Nanobody variants against a bacterial MarR family EPS-associated transcriptional regulator

The nanobody covers a surface of this MarR family regulator where helices meet strands, with polar and charged side chains around exposed leucines and tyrosines.

Target sequence: MSASAEESSLRVLRLLEKNPQLTQRELAVELGVSLGKANYCVQALLTKGFIKLQNFRGSNNKLAYAYLLTPSGIAAKSNLALSFLQIKMAEYERLRAEIELLQRETGVVALHGGVVNQMDVT

Starting nanobody: EVQLVESGGGTVQPGGSLRLSCEVSGTIDDIEAMGWDRQAPGKQRELVATISWFGVTEYADSVKGRFAISRDKDKNTVYLEMNNLKPEDTAVYYCDVNAYVGDDVKPYHSWGQGTQVTVSS

This is the structural model for those sequences.
Amino acid sequence: MSASAEESSLRVLRLLEKNPQLTQRELAVELGVSLGKANYCVQALLTKGFIKLQNFRGSNNKLAYAYLLTPSGIAAKSNLALSFLQIKMAEYERLRAEIELLQRETGVVALHGGVVNQMDVT
Amino acid sequence: EVQLVESGGGTVQPGGSLRLSCEVSGTIDDIEAMGWDRQAPGKQRELVATISWFGVTEYADSVKGRFAISRDKDKNTVYLEMNNLKPEDTAVYYCDVNAYVGDDVKPYHSWGQGTQVTVSS
């Protein structure tokens, strides 16, 4: 399962949780992706049973509908958030290590949590 | 302009079947959703069935198991198959659509003129 697919699923679930009445085009705009990609993500979540469509009558009897998170969708959102947090923490640790290596190589020292650092310049 | 033309209404005996159709024409870029409403004389208009862009359907409790909504994407046409009809189903049936015109992010809603369905004992 790719991290990009997990990230997209999490973002869609968050958006629909905040605003269940987003249309196809509104969702694509909020995600910053093509209409086709947004629809693919929504279809995947519908197929997995993480969201369901609920129709209702809007103002002036207009046809309206909302994407509601199912209990499994709420659980999936929580699991995806935890999984993505772990990925981001690992990325942070790798980046921190690379920055520390570059600092030693260049002699540039960064303040770490307000602690005064010793500089090892040659 | 968006135009909706309903057809397929008529008179049928209880237990009978009818198939309504609604063709959407005019200048549209895409369809967000389509549906069927009905209004009996002296009663409020009610939502009967809907089908979303993704093909997800929903029905009023009073028609579940008897009515089926479907769509032909190539023709921008929505159908309502009505089975085991009852006198309580007598009403004018309206097609409606949420369709996109141009680059707007919100769809435009339109109604049809309606087609009469009469279930007589």

All structures and binding effects here are computed and still await experimental testing. Numbering is sequential along each chain, not by an antibody scheme. Residues belong to the binder unless labelled as the target's.

Variant 1. F54S+Y100R replaces two aromatics: F54 in CDR2 rests against target N39, V42, L46 and Y67, and Y100 in CDR3 hydrogen-bonds to target T23 and lies against target R25. The pair is predicted to be unfavorable for binding. No reliable complex emerges. Lost hydrophobic burial or a positive charge beside target R25 could be responsible.

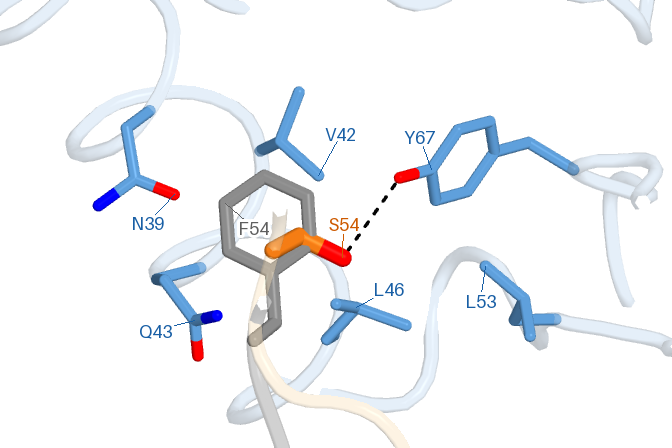
F54S near target N39, V42, L46 and Y67, with the old side chain gray, the new one orange and target residues blue. Each close-up shows one of several predicted models, with close polar atoms joined by dashes; some don't hold up in repeat predictions, and the text doesn't count them.

Variant 2. E32T+Y100H alters Y100 along with E32 in CDR1, which touches target T23 and hydrogen-bonds to target Q24 and Y65. In the model, this appears to impair binding severely. The binder's placement is uncertain, but both shorter side chains may fail to reach their former partners.

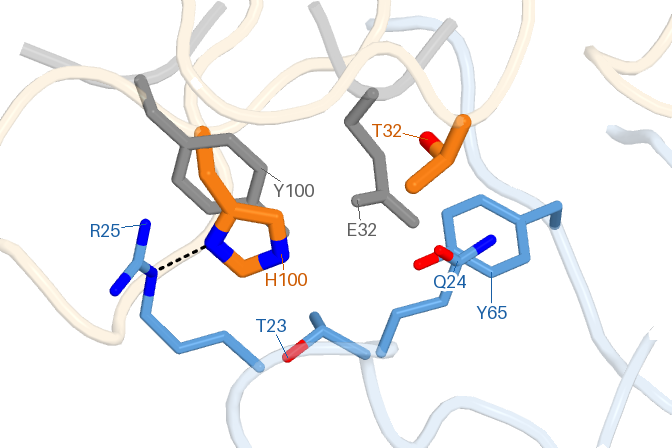
E32T+Y100H with target T23, Q24, R25 and Y65.

Variant 3. The binder is changed by E32L+G102N, affecting the same glutamate and a CDR3 glycine whose backbone bonds to target R25. What follows is a large predicted impairment. The new contacts cannot be assigned, though leucine is unable to reproduce glutamate's side-chain hydrogen bonds, a plausible cause.

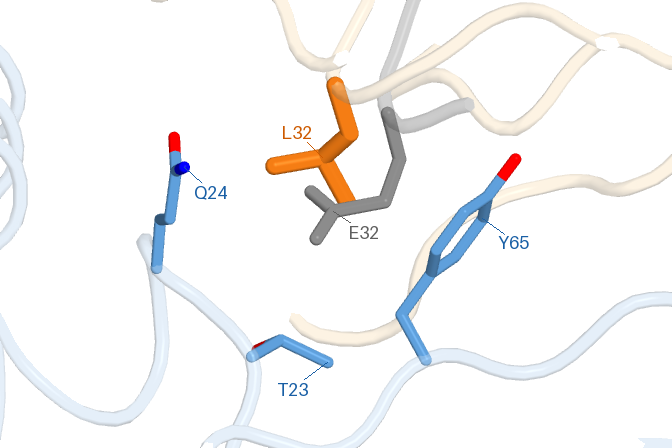
E32L with target T23, Q24 and Y65.

Variant 4. A33R+V105P changes A33 in CDR1, which touches target Y65, and V105 in CDR3, which contacts target R25 and E26 and bonds through its backbone to target T23. The pair greatly weakens predicted binding. No dependable binding arrangement is found. Arginine may crowd the interface, or proline may distort the loop.

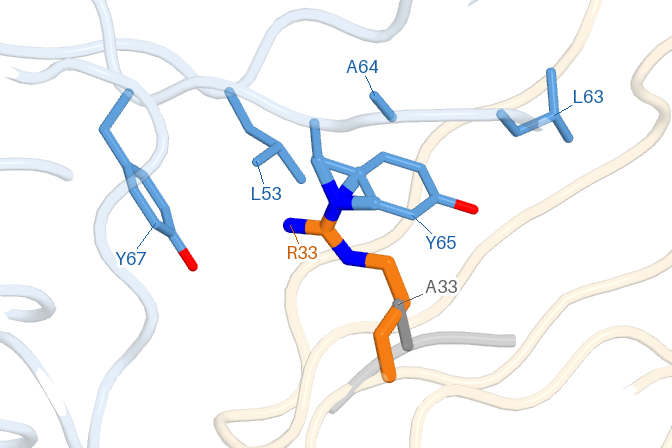
A33R with target L53, L63, A64, Y65 and Y67.

Variant 5. D96G+H109G removes two CDR3 side chains: D96 forms a salt bridge with target R57, and H109 leans on target K62. The variant's modelled grip is far tighter than before. Both glycines make little contact, but D30 now meets target L35, T50 bonds to target Y65 and N98 settles against target L63. E32 loses target Y65, and W111 stops resting on target N61. Removing bulk may let the binder reseat. Both mutations carry forward as the best design so far.

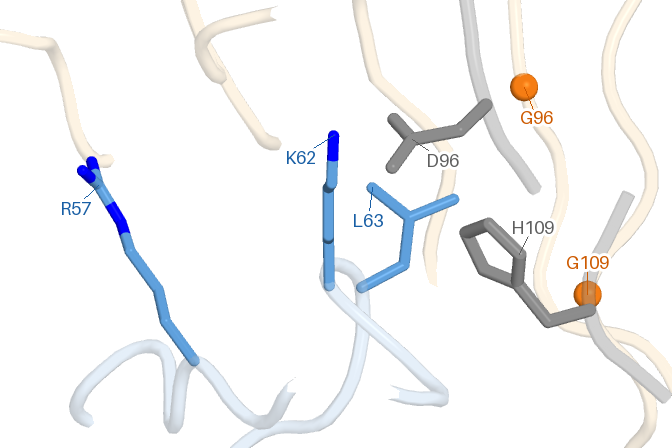
D96G+H109G with target R57, K62 and L63.

Variant 6. F54P+V105T replaces the ring lying among target N39, V42, Q43, L46, L53 and Y67, and the valine beside target T23, R25 and E26. In silico, this should raise affinity. P54 retains target L46 and L53 and adds a backbone hydrogen bond to target Q43, while T105 only grazes target E26. W53 gains target N39 and E32 regains target Y65, although a few other contacts lapse. Compact proline may fit CDR2 better to the helix, but its effect is not isolated. Both mutations join the best design so far.

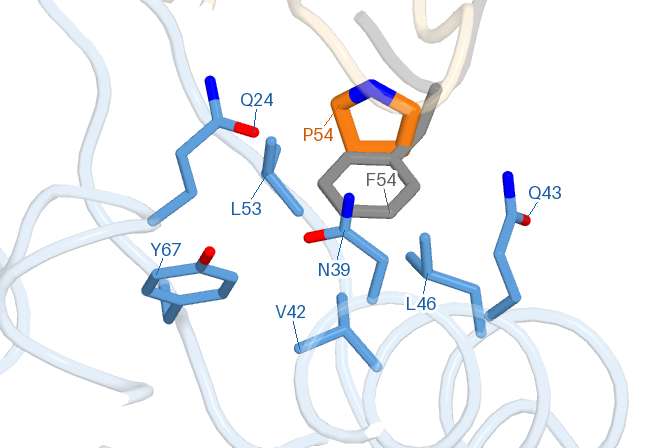
F54P with target N39, Q43, L46 and L53.

Variant 7. S52G+V97I changes S52 in CDR2, which sits against target Y65, and V97 in CDR3, which scarcely reaches target L63. The combination is computed to be unfavorable for binding. G52 has no consistent contact, and I97 remains marginal. Losing serine's contact, or loosening CDR2, may explain the decline.

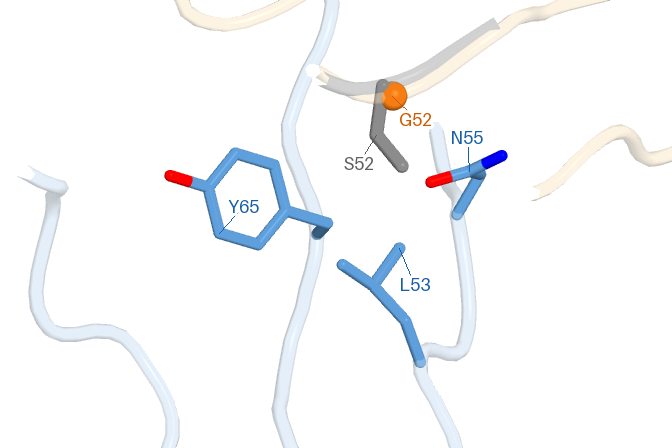
S52G with target L53, N55 and Y65.

Variant 8. G102N+D104E changes two CDR3 residues whose backbones hydrogen-bond to target R25. It appears to have essentially no effect on modelled binding and is not kept. Both bonds persist, presumably because they need no particular side chain. New contacts from D29 to target R25 and L47 to target R57 bring no net gain. This tolerance points toward E32L as the problem in variant 3.

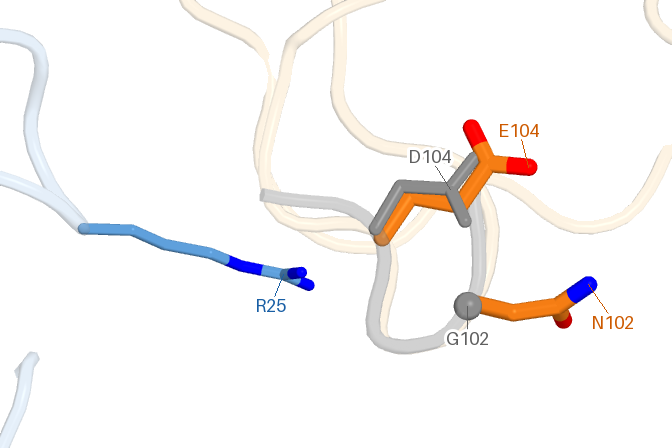
G102N+D104E with target R25.

Variant 9. G96L+Y100D changes a glycine that skims target L63 and the tyrosine lying on target T23 and R25. The predicted consequence is severe impairment. L96 now presses against target L63, but D100 loses the hydrogen bond and most contact, while W53 loses target Y65 and D30 loses target L35. Negative charge may be a poor substitute for the ring, and refilling position 96 may undo the earlier reseating.

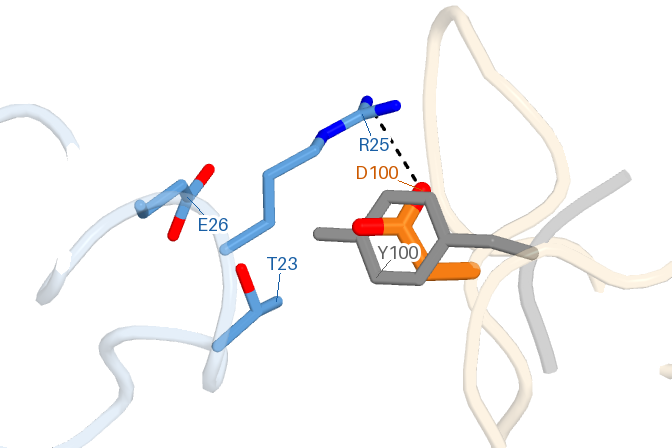
Y100D with target T23, R25 and E26.

Variant 10. D30W+M34L alters CDR1, where D30 forms a salt bridge with target R25 and touches target L35, and M34 only brushes target L63. The pair sharply weakens computed binding. W30 contacts target L35 and N39 without the salt bridge, and L34 stays peripheral. Hydrogen bonds from I31 and E32 to target Q24 and from W53 to target Y65 disappear, suggesting that the bulky indole displaces its neighbors.

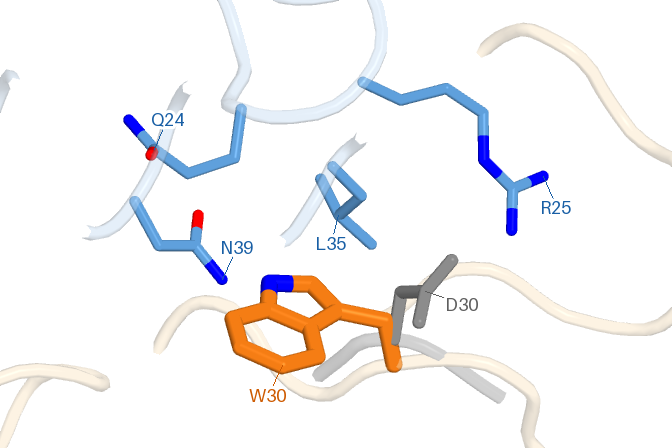
D30W with target Q24, R25, L35 and N39.

Variant 11. D29W+G102L enlarges D29 in CDR1, which hardly contacts target R25, and G102, whose backbone bonds to that arginine. The predicted grip is about as tight as before, and the variant is not kept. W29 remains marginal and L102 preserves the bond, so both side chains probably have room to spare.

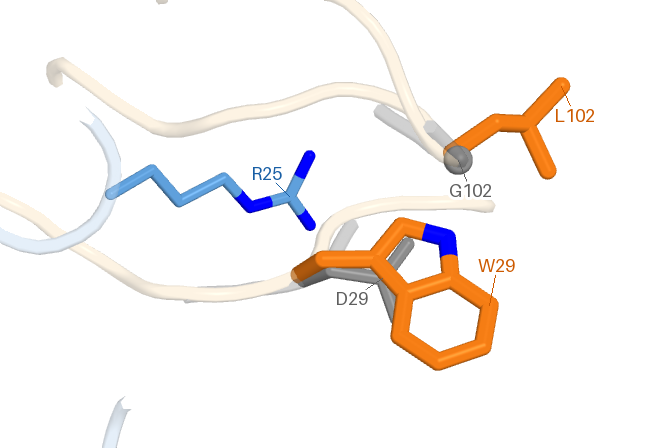
D29W+G102L with target R25.

Variant 12. E32F+W53F replaces the glutamate bonded to target Q24 and Y65, and a CDR2 tryptophan that contacts target Q24, N39 and V42 and also bonds to target Y65. In silico, this should lower affinity substantially. No trustworthy complex results. Phenylalanine's ring can supply neither residue's hydrogen bonds, which may be the cause.

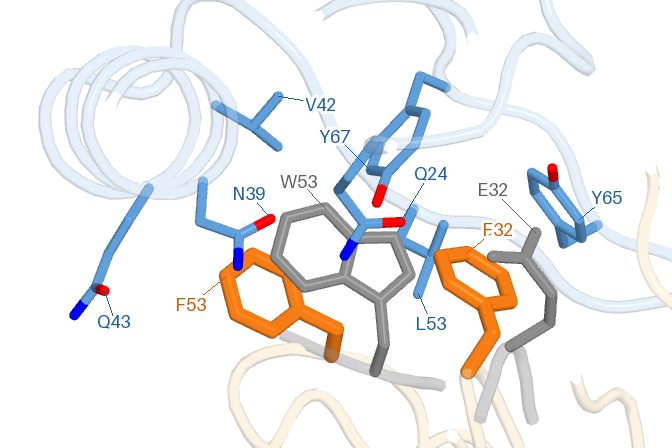
E32F+W53F with target Q24, N39, V42 and Y65.

Variant 13. P54F+G109R changes the proline beside target Q43, L46 and L53 and a glycine in faint contact with target K62. It is predicted to be strongly unfavorable. F54 recovers broad contact with the target helix, while R109 only grazes target N60 and N61. W53 loses its bond to target Y65, and framework D37 switches its salt bridge from target R57 to target K62. Either larger residue could be shifting the binder.

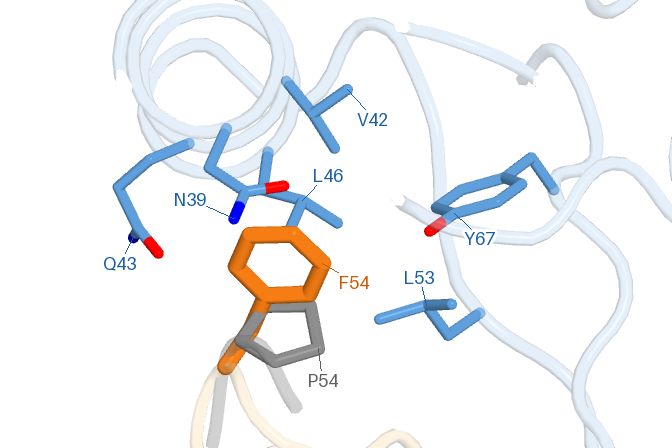
P54F with target N39, V42, Q43, L46 and Y67.

Variant 14. S52T+D104L changes the serine against target Y65 and the aspartate whose backbone bonds to target R25. Modelled binding appears to suffer greatly, and the binder cannot be placed reliably. Threonine's extra methyl might crowd the site, or the lost charge might matter, but no contacts are available to explain the result.

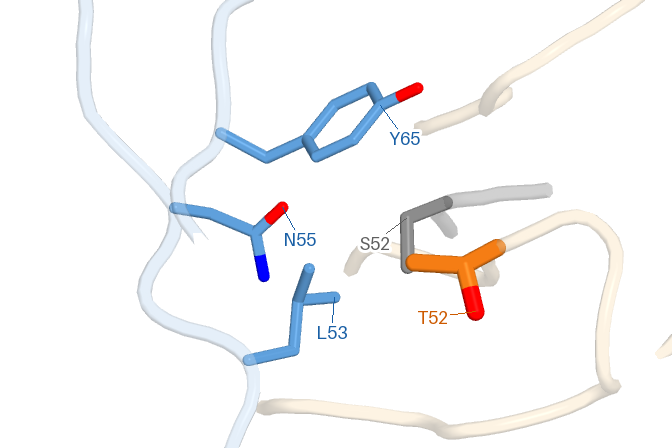
S52T with target L53, N55 and Y65.

Variant 15. The binder is changed by T50Q+Y100W, at residues hydrogen-bonded to target N55 and T23 respectively. No net effect is predicted, and neither mutation is kept. Q50 in CDR2 touches target N55 and L63 and bonds to the backbone of target A64. W100 still covers target T23 and R25 but lacks the hydrogen bond. E58 and D104 each lose a bond too, so gains and losses may cancel.

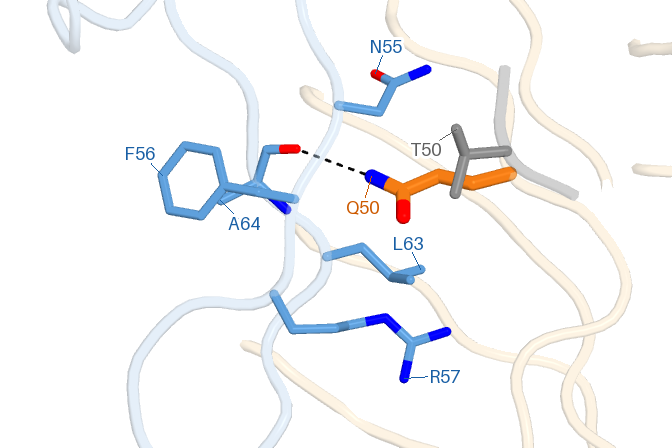
T50Q with target N55, L63 and A64.

Variant 16. W53T+Y100D replaces the tryptophan spanning target Q24, N39, V42 and Y65 and the tyrosine on target T23 and R25. The pair weakens predicted binding by a large margin. No credible arrangement remains, probably because two small polar residues cannot cover the surfaces that the rings did.

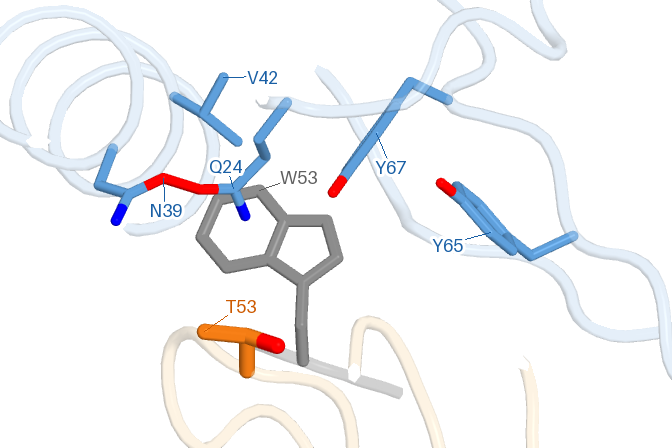
W53T with target Q24, N39, V42, Y65 and Y67.

The best design overall is variant 6, carrying F54P+D96G+V105T+H109G. It is predicted to bind far better than the start, with a confidently modelled interface.

Final sequence: EVQLVESGGGTVQPGGSLRLSCEVSGTIDDIEAMGWDRQAPGKQRELVATISWPGVTEYADSVKGRFAISRDKDKNTVYLEMNNLKPEDTAVYYCGVNAYVGDDTKPYGSWGQGTQVTVSS

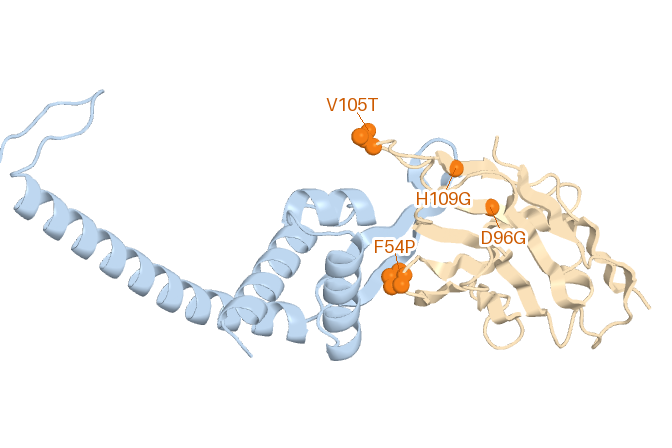
The final complex, with the target pale blue, the binder pale orange and side chains that differ from the start as orange spheres.

The predictions favor a hydrogen-bonding core of glutamate at 32 and tryptophan at 53 around target Q24 and Y65, supported by serine at 52. Near target R25, they favor aspartate at 30 and a large aromatic at 100, which also covers target T23. P54 and V56 supply compact hydrophobic contact with target L46 and L53. Along the strands, T50 and E58 bond to target N55, D37 pairs with target R57, and N98 and W111 rest on target L63. Glycines at 96 and 109 seem to help the binder settle, while positions 29 and 102 tolerate larger residues.

Because every variant pairs two mutations, these individual preferences are inferences. The predictions argue against stripping hydrogen-bonding groups from 32 or 53, putting a charged residue at 100, or adding bulk at 30, 54, 96 or 109, even where the larger side chain itself touches more of the target.